Student: Which surface of the target does this nanobody cover?

Tutor: The target is acetolactate synthase from Roseobacteraceae, possibly just one domain of it. The binder lies across a set of strands, a neighboring helix and nearby loops, where aromatic and aliphatic side chains mix with charged ones. The structures here are computed rather than measured, so every effect on binding is a prediction too.

Student: Here is the target sequence: MSFVAAFAFTASFAVHPVIEVPSGQPLELYEVLVDEVGAEAWVRFRFLAPDISRLGGTVSFADAEGDLAYLCAQVALPYLSEFALSADVVAVTLLDRPVEFGQSDPDATQFIDVFRVTSGSCIWEGL

And here is the starting binder: QVQLQESGGGLVQPGGSLRLSCAASGLSNDQYRFSWYRQAPGKERELVATTRSIGSSPQYADSVKGRFTISRDNAKNTVSLQMNSLKPEDTAVYYCNLRDFSNDADKRYWGQGTQVTVSS

Predicted complex (target, then binder):
């Protein structure tokens, strides 16, 4: 069983952070999970992105694919540096609604990608 | 249940071409990553080419760049590998791989492989 720690580093009374992504869709950081998969450190960045919803959303996976890489480079990497977290792999997840990690919700839409962190860069390779 | 079947392998002379095909059945979503791997005798399995479900952002091993092209037909759930300018070093069993990114389970599926032999 992997050790999973959920961190909520946003202030409880704070304005939702504005994250500008290539698609222009609204989204916010929902959850950061530190995980260990095999011998590798994984950090999972989970974002709420209501516009990817299959029910009336306007953002397809094709529209959002660039957002996933952008969030790795522009949100995840600075976050790791700021909080002194090490990661071999960064996972980026867009969710149209809150879903507990590892749970299945047939009504939820998720877009996921994973990146290897090498020399301060997010690299999409055969993970 | 997801099933993958490779085809198109064979014997070819150096400089020749082959086109591998992978037919996928039992897919439940559009969030798969498709990959070709290969394993030569006595060597570890290595990634050759990969693409997402929409055929975007293909990536290739350095040893095959410019010679191999991965392509995807989403309507038929088929991924292909066009292999040109084949070399003896490309001799291997080629495997289709599919990785489900629609949820956190990260399920992975493998075909049984198709043999490619490049020999004079």
């Amino acid at each position: 069983m992997s050790f999973v720690a959920a961190f909520a580093f946003t202030a409880s009374f704070a304005v939702h952070p504005v994250i500008e992504v290539p698609s222009g869709q609204p989204l916010e950081l929902y959850e950061v999970l530190v995980d260990e998969v095999g011998a590798e450190a994984w950090v999972r960045f989970r974002f709420l992105a209501p516009d990817i919803s299959r029910l009336g959303g306007t953002v397809s996976f094709a529209d959002a694919e660039g957002d996933l890489a952008y969030l790795c480079a522009q949100v995840a990497l600075p976050y790791l540096s700021e909080f002194a977290l090490s990661a071999d792999v960064v996972a980026v997840t867009l969710l149209d609604r809150p879903v507990e990690f590892g749970q299945s919700d047939p009504d939820a839409t998720q877009f996921i990608d994973v990146f290897r962190v090498t020399s301060g860069s997010c690299i999409w390779e055969g993970l | 249940q997801v099933q993958l079947q490779e085809s198109g392998g064979g014997l070819v002379q150096p400089g020749g071409s082959l086109r591998l095909s992978c037919a996928a059945s039992g897919l439940s979503n559009d969030q798969y990553r498709f990959s070709w791997y290969r394993q030569a005798p006595g060597k570890e399995r290595e990634l050759v080419a990969t693409t997402r479900s929409i055929g975007s952002s293909p990536q290739y091993a350095d040893s095959v760049k410019g010679r191999f092209t991965i392509s995807r037909d989403n309507a038929k759930n088929t991924v292909s590998l066009q292999m040109n300018s084949l070399k003896p070093e490309d001799t291997a069993v080629y495997y289709c791989n599919l990785r489900d990114f629609s949820n956190d389970a990260d399920k992975r599926y493998w075909g049984q492989g198709t043999q490619v032999t490049v020999s004079s």

Numbering runs sequentially along each chain, with no antibody scheme. Each trial builds on the current lead, initially this binder. What does R33K/R99K/D104Y/R108K do?

Tutor: The predicted effect is strongly negative, and the binder cannot be placed reliably. In the current lead, R33 in CDR1 forms a salt bridge with target D113. In CDR3, D104 pairs with target R46, R99 hydrogen bonds to the backbone of target L127, and R108 grazes that leucine. Lysine keeps arginine's charge without its hydrogen-bonding geometry, and tyrosine removes a negative charge, but no single change can be blamed.

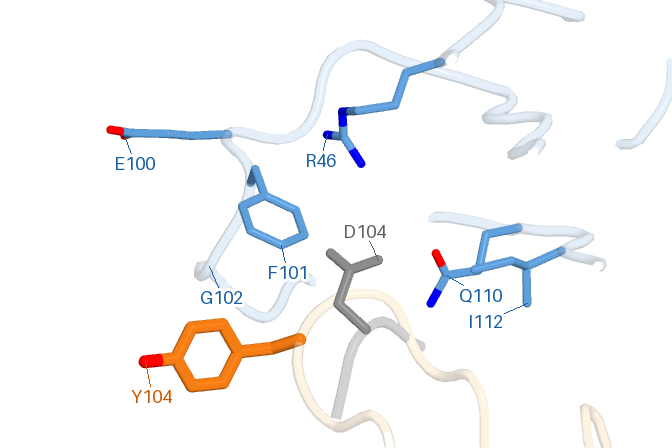
D104Y beside target R46, F101 and G102, with the old side chain gray, the new one orange and target residues blue. These views use one predicted model apiece and draw its polar contacts as dashes; the text follows the consensus of the predictions, so the two can differ.

Student: What about Q31N, in CDR1?

Tutor: Its predicted effect is negative. Binder Q31 rests against target F61 and F111, while the shorter asparagine only skims F61, Q110 and I112. Binder R52 gains a salt bridge to target E65 but loses its hydrogen bond to the I112 backbone. The losses may outweigh the gains.

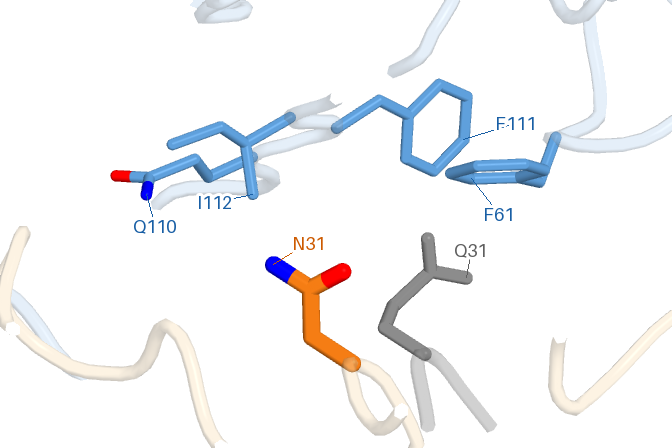
Q31N with target F61, Q110, F111 and I112.

Student: How does R99Q/F101M/D104H/R108N fare, all within CDR3?

Tutor: The prediction is a large negative effect, with no dependable binding arrangement. Binder F101 normally lies against target I112 and V114, a hydrophobic patch on a strand. This trial replaces that ring, the acid facing target R46 and both arginines near target L127, so their contributions cannot be separated.

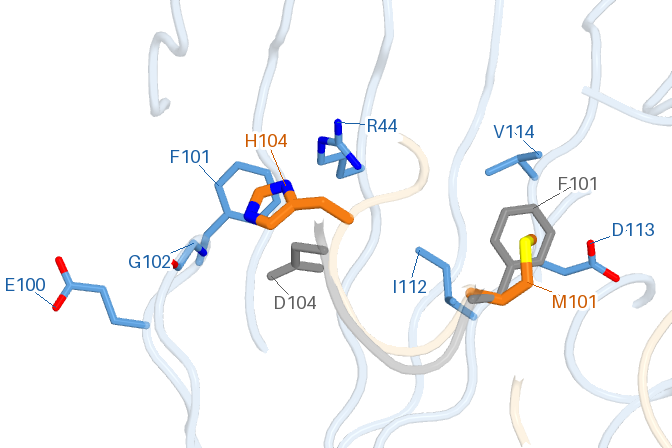
D104H and F101M near target R44, F101, G102, I112 and V114.

Student: And D30T, in CDR1?

Tutor: It has a strongly negative predicted effect. Neither residue holds a lasting contact with the target. Binder R52 loses its bond to the target I112 backbone, and binder Q59 gains contact with target E125, but these shifts do not explain so large a drop.

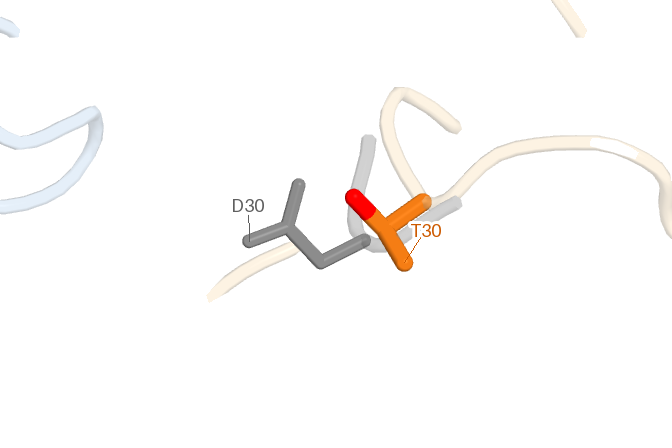
D30T, with no target residue close enough to be drawn.

Student: What happens with R52Q, in CDR2?

Tutor: The predicted effect is sharply negative. Binder R52 lies against target F61 and W124, bonds to the I112 backbone and forms a salt bridge with D113. Glutamine touches F61 and E65 and hydrogen bonds to D113, but gives up the charge pairing and the W124 and I112 contacts. A long, positive side chain appears to suit this mix of rings and acids.

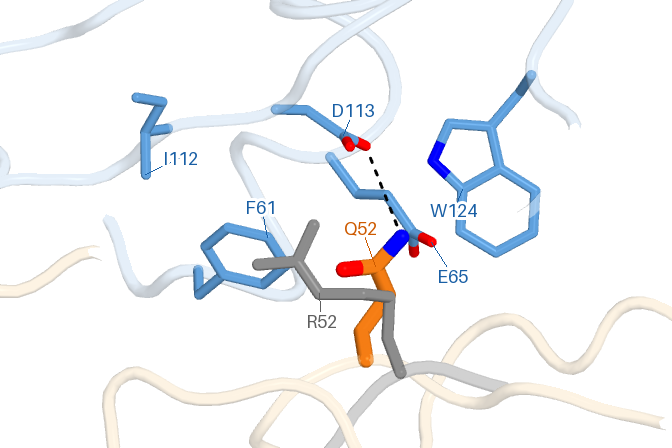
R52Q among target F61, E65, I112, D113 and W124.

Student: What does R99M do?

Tutor: It comes out negative in the prediction. Binder R99 both touches target L127 and bonds to its backbone, whereas methionine settles against target V114. Binder D106 gains a salt bridge to target R44, while other contacts slip, including binder R52 against target W124. Methionine's side chain cannot donate a hydrogen bond, which may be part of the cost.

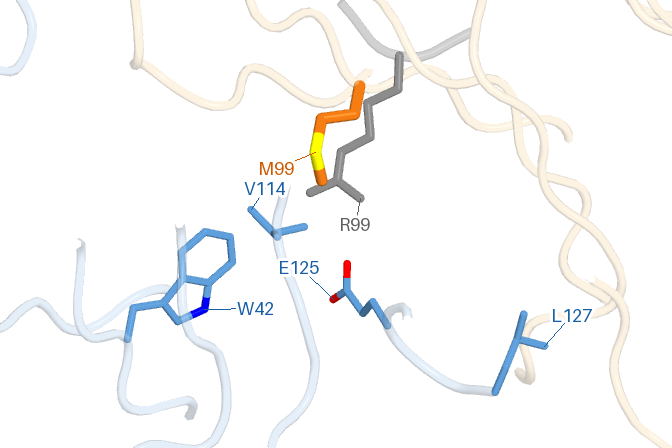
R99M with target W42, V114, E125 and L127.

Student: How about S57G, in CDR2?

Tutor: A negative effect is predicted. Serine brushes target W124, and glycine makes no stable contact. Binder R52 also loses its hold on target F61 and the I112 backbone, so glycine's flexibility may unsettle the loop that positions this arginine.

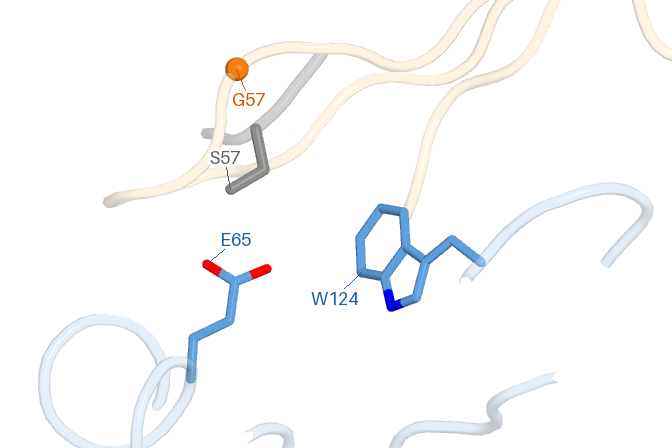
S57G beside target E65 and W124.

Student: And R33P?

Tutor: The predicted effect is negative here too. Besides pairing with target D113, binder R33 leans on W124 and bonds to the E125 backbone. Proline trades all of that for contact with target L127. It probably lacks the reach and the polar groups this site favors.

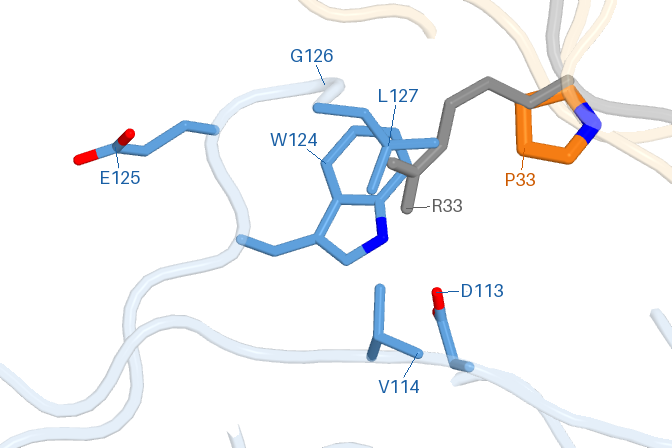
R33P with target D113, W124, E125 and L127.

Student: What comes of Q31T/R52F/I54P/D104E?

Tutor: Together they have a negative predicted effect. Binder T31 loses the packing against target F61 and F111, and P54 in CDR2 loses a faint touch on target A62. Binder F52 still meets target F61 and W124 but cannot form a salt bridge with D113. Meanwhile, binder E104 keeps the bridge to target R46, hydrogen bonds to T93 and uses its own backbone to bond with R44 and Q110. Losses at binder positions 31 and 52 could be masking a useful glutamate, though this trial cannot establish that.

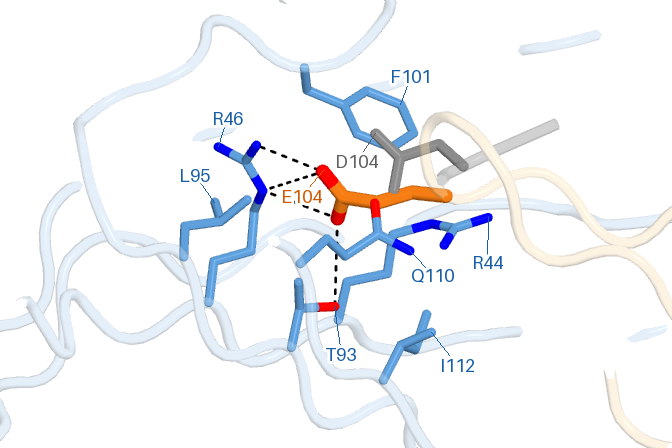
D104E among target R44, R46, T93, F101 and Q110.

Student: What about S102L, in CDR3?

Tutor: The modeled effect is strongly negative. Serine only grazes target Q110 and I112, and leucine presses against both. However, the binder shifts, losing the salt bridge from its D104 to target R46, the bond from its R52 to target I112 and the contact of its Q31 with target F61. The added bulk seems to gain local packing at the expense of the wider fit.

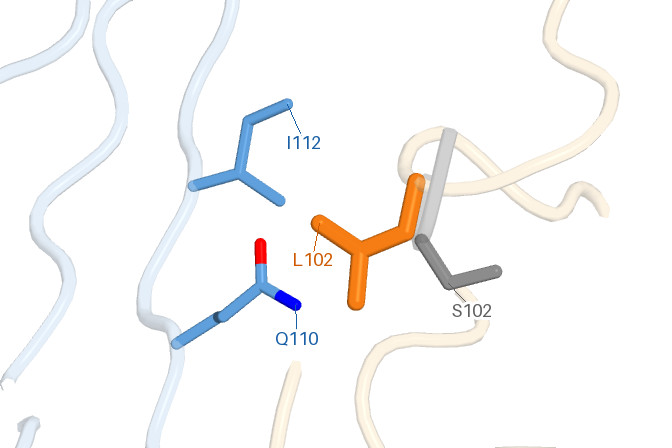
S102L near target Q110 and I112, with the old binder laid onto the new pose.

Student: How does R108E turn out?

Tutor: Its predicted effect is heavily negative, and no trustworthy bound position emerges. Binder R108 has only a glancing contact with target L127, which does not explain this. Reversing the charge might be unfavorable near the acidic end of the target chain, but that is conjecture.

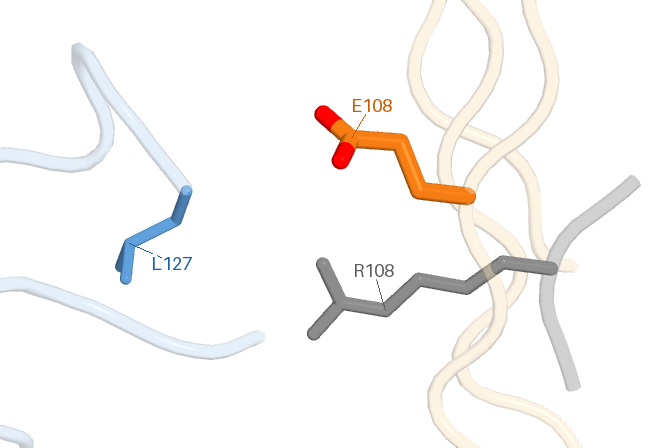
R108E beside target L127.

Student: And R99E?

Tutor: A large negative effect is predicted. Glutamate hardly reaches target L127 and loses the bond to its backbone. Binder D106 again gains a bridge to target R44 without rescuing the design. Since neutral methionine costs less than glutamate, position 99 appears sensitive to charge, perhaps because target E125 is nearby.

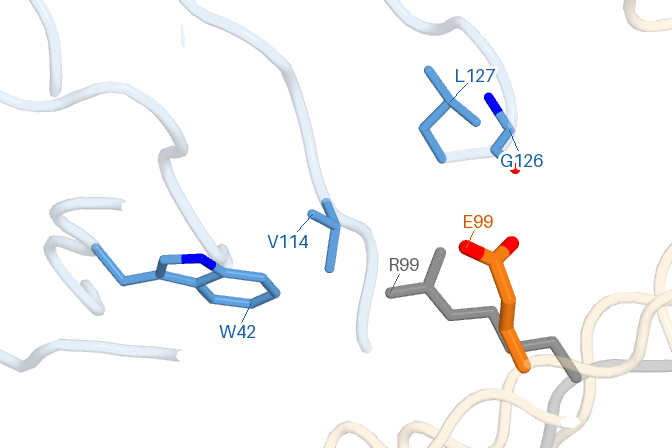
R99E with target W42, V114, G126 and L127.

Student: What does S56Q/Q59E/S102D/D104G do?

Tutor: The prediction is strongly negative, with no reliable placement on the target. In the current lead's CDR2, S56 skims target E65, while Q59 lies against target W124 and bonds to its backbone. The trial alters both, puts an acid near target I112 and removes the side chain that pairs with target R46. Any of these could contribute.

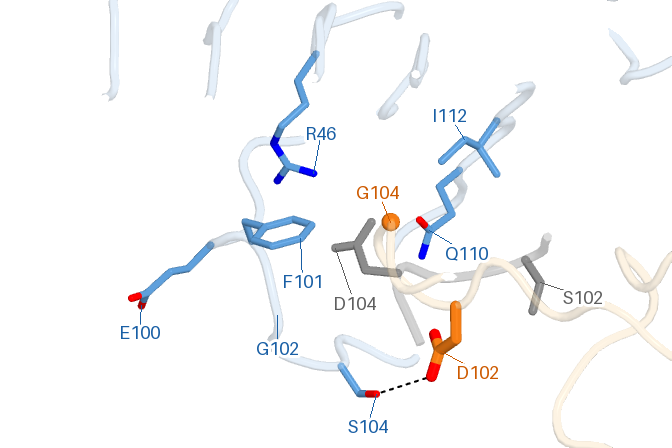
D104G and S102D near target R46, F101, G102, Q110 and I112.

Student: What happens with Q31N/R33Y/I54Q/D104E?

Tutor: The predicted effect is positive, and this becomes the current lead. Binder Y33 gives up the salt bridge but hydrogen bonds to target D113, W124 and the V114 backbone, while packing against V114, W124 and G126. A ring tipped with a hydroxyl seems well suited to this partly polar patch.

Binder Q54 reaches target F61, where isoleucine only grazed A62. Binder N31 trades its aromatic neighbors for target I112 and a bond to the Q110 backbone. Binder E104, one carbon longer than aspartate, keeps target R46 and adds bonds to T93, R44 and Q110. Binder R52 also gains a bridge to target E65 while losing its I112 bond.

No single change earns the credit. Q31N is negative alone, and D104E also appears in a negative combination, so these may depend on their partners or simply be carried by them.

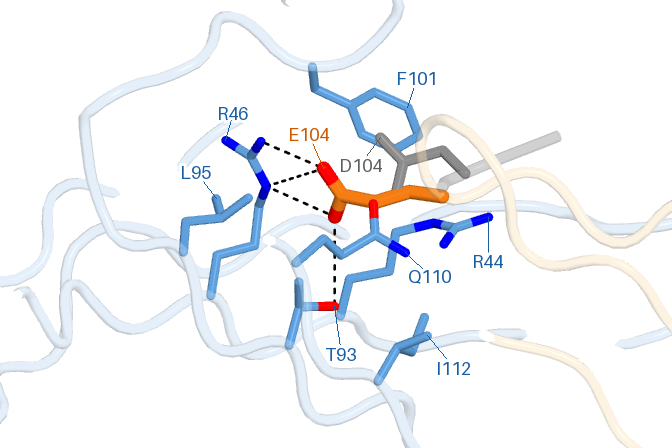
D104E with target R44, R46, T93, F101 and Q110.

Student: With those four carried forward, what about P58T, in CDR2?

Tutor: It has a positive predicted effect and joins the current lead. Proline makes no lasting contact, and threonine only brushes target W124. However, neighboring binder S57 gains a hydrogen bond to target E65 and packing against W124. Binder R52 loses its packing with target D113, though their salt bridge remains, and binder E104 loses its bond to target Q110. Removing proline's backbone constraint may let the loop settle more closely.

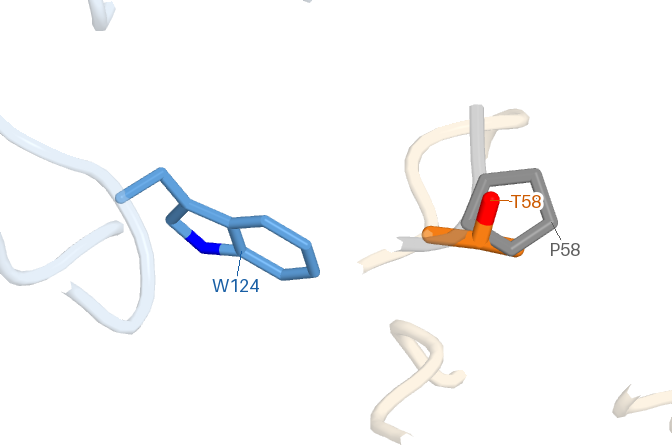
P58T beside target W124.

Student: From there, how does R52L/G55Y/S57T/F101Y fare?

Tutor: The predicted effect is strongly negative, with no convincing bound arrangement, so the current lead stays. Leucine cannot make binder R52's bridges to target E65 and D113. The other changes add bulk where binder G55 skims target F61 and E65, binder S57 bonds to E65, and binder F101 covers target I112 and V114. Lost charge would fit the R52Q result, but crowding is also plausible.

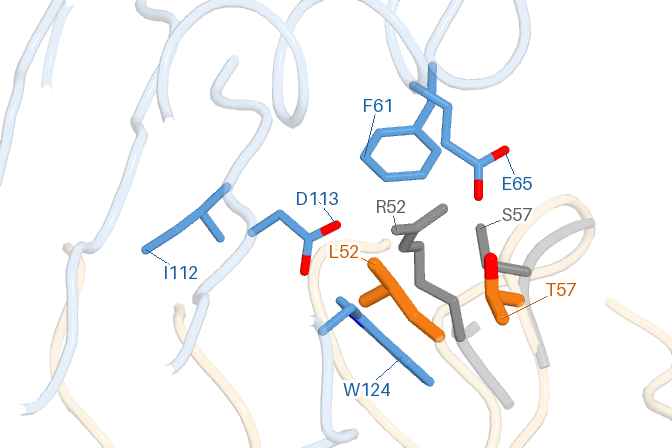
R52L and S57T among target F61, E65, I112, D113 and W124.

Student: Which design is best overall?

Tutor: The one carrying Q31N/R33Y/I54Q/P58T/D104E. Its predicted effect relative to the start is strongly positive, and its interface is modeled with confidence.

Its sequence is: QVQLQESGGGLVQPGGSLRLSCAASGLSNDNYYFSWYRQAPGKERELVATTRSQGSSTQYADSVKGRFTISRDNAKNTVSLQMNSLKPEDTAVYYCNLRDFSNEADKRYWGQGTQVTVSS

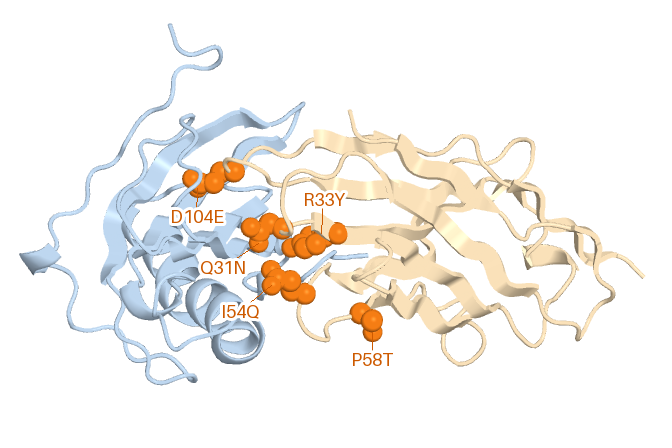
The whole final complex, with the target pale blue, the binder pale orange and side chains that differ from the start as orange spheres.

Student: So what does this target want from a binder?

Tutor: In CDR2, the predictions favor arginine at 52, pairing with target E65 and D113 while lying against F61 and W124. They also favor serine at 57 to bond with target E65, and threonine over proline at 58. In CDR3, they prefer arginine at 99, which pairs with target E125 in the final design. Binder F101 supplies a hydrophobic ring over target I112 and V114, though it is never changed alone.

As a group, they favor tyrosine at 33 for target D113, V114 and W124, glutamate at 104 for target R46 and T93, asparagine at 31 by target Q110, and glutamine at 54 against target F61.

They disfavor removing the positive charge at binder 52 or 99, glutamate at 108, leucine's bulk at 102, proline at 33 and glycine at 57. They also prefer aspartate to threonine at 30, so even a residue with no steady contact may be costly to change.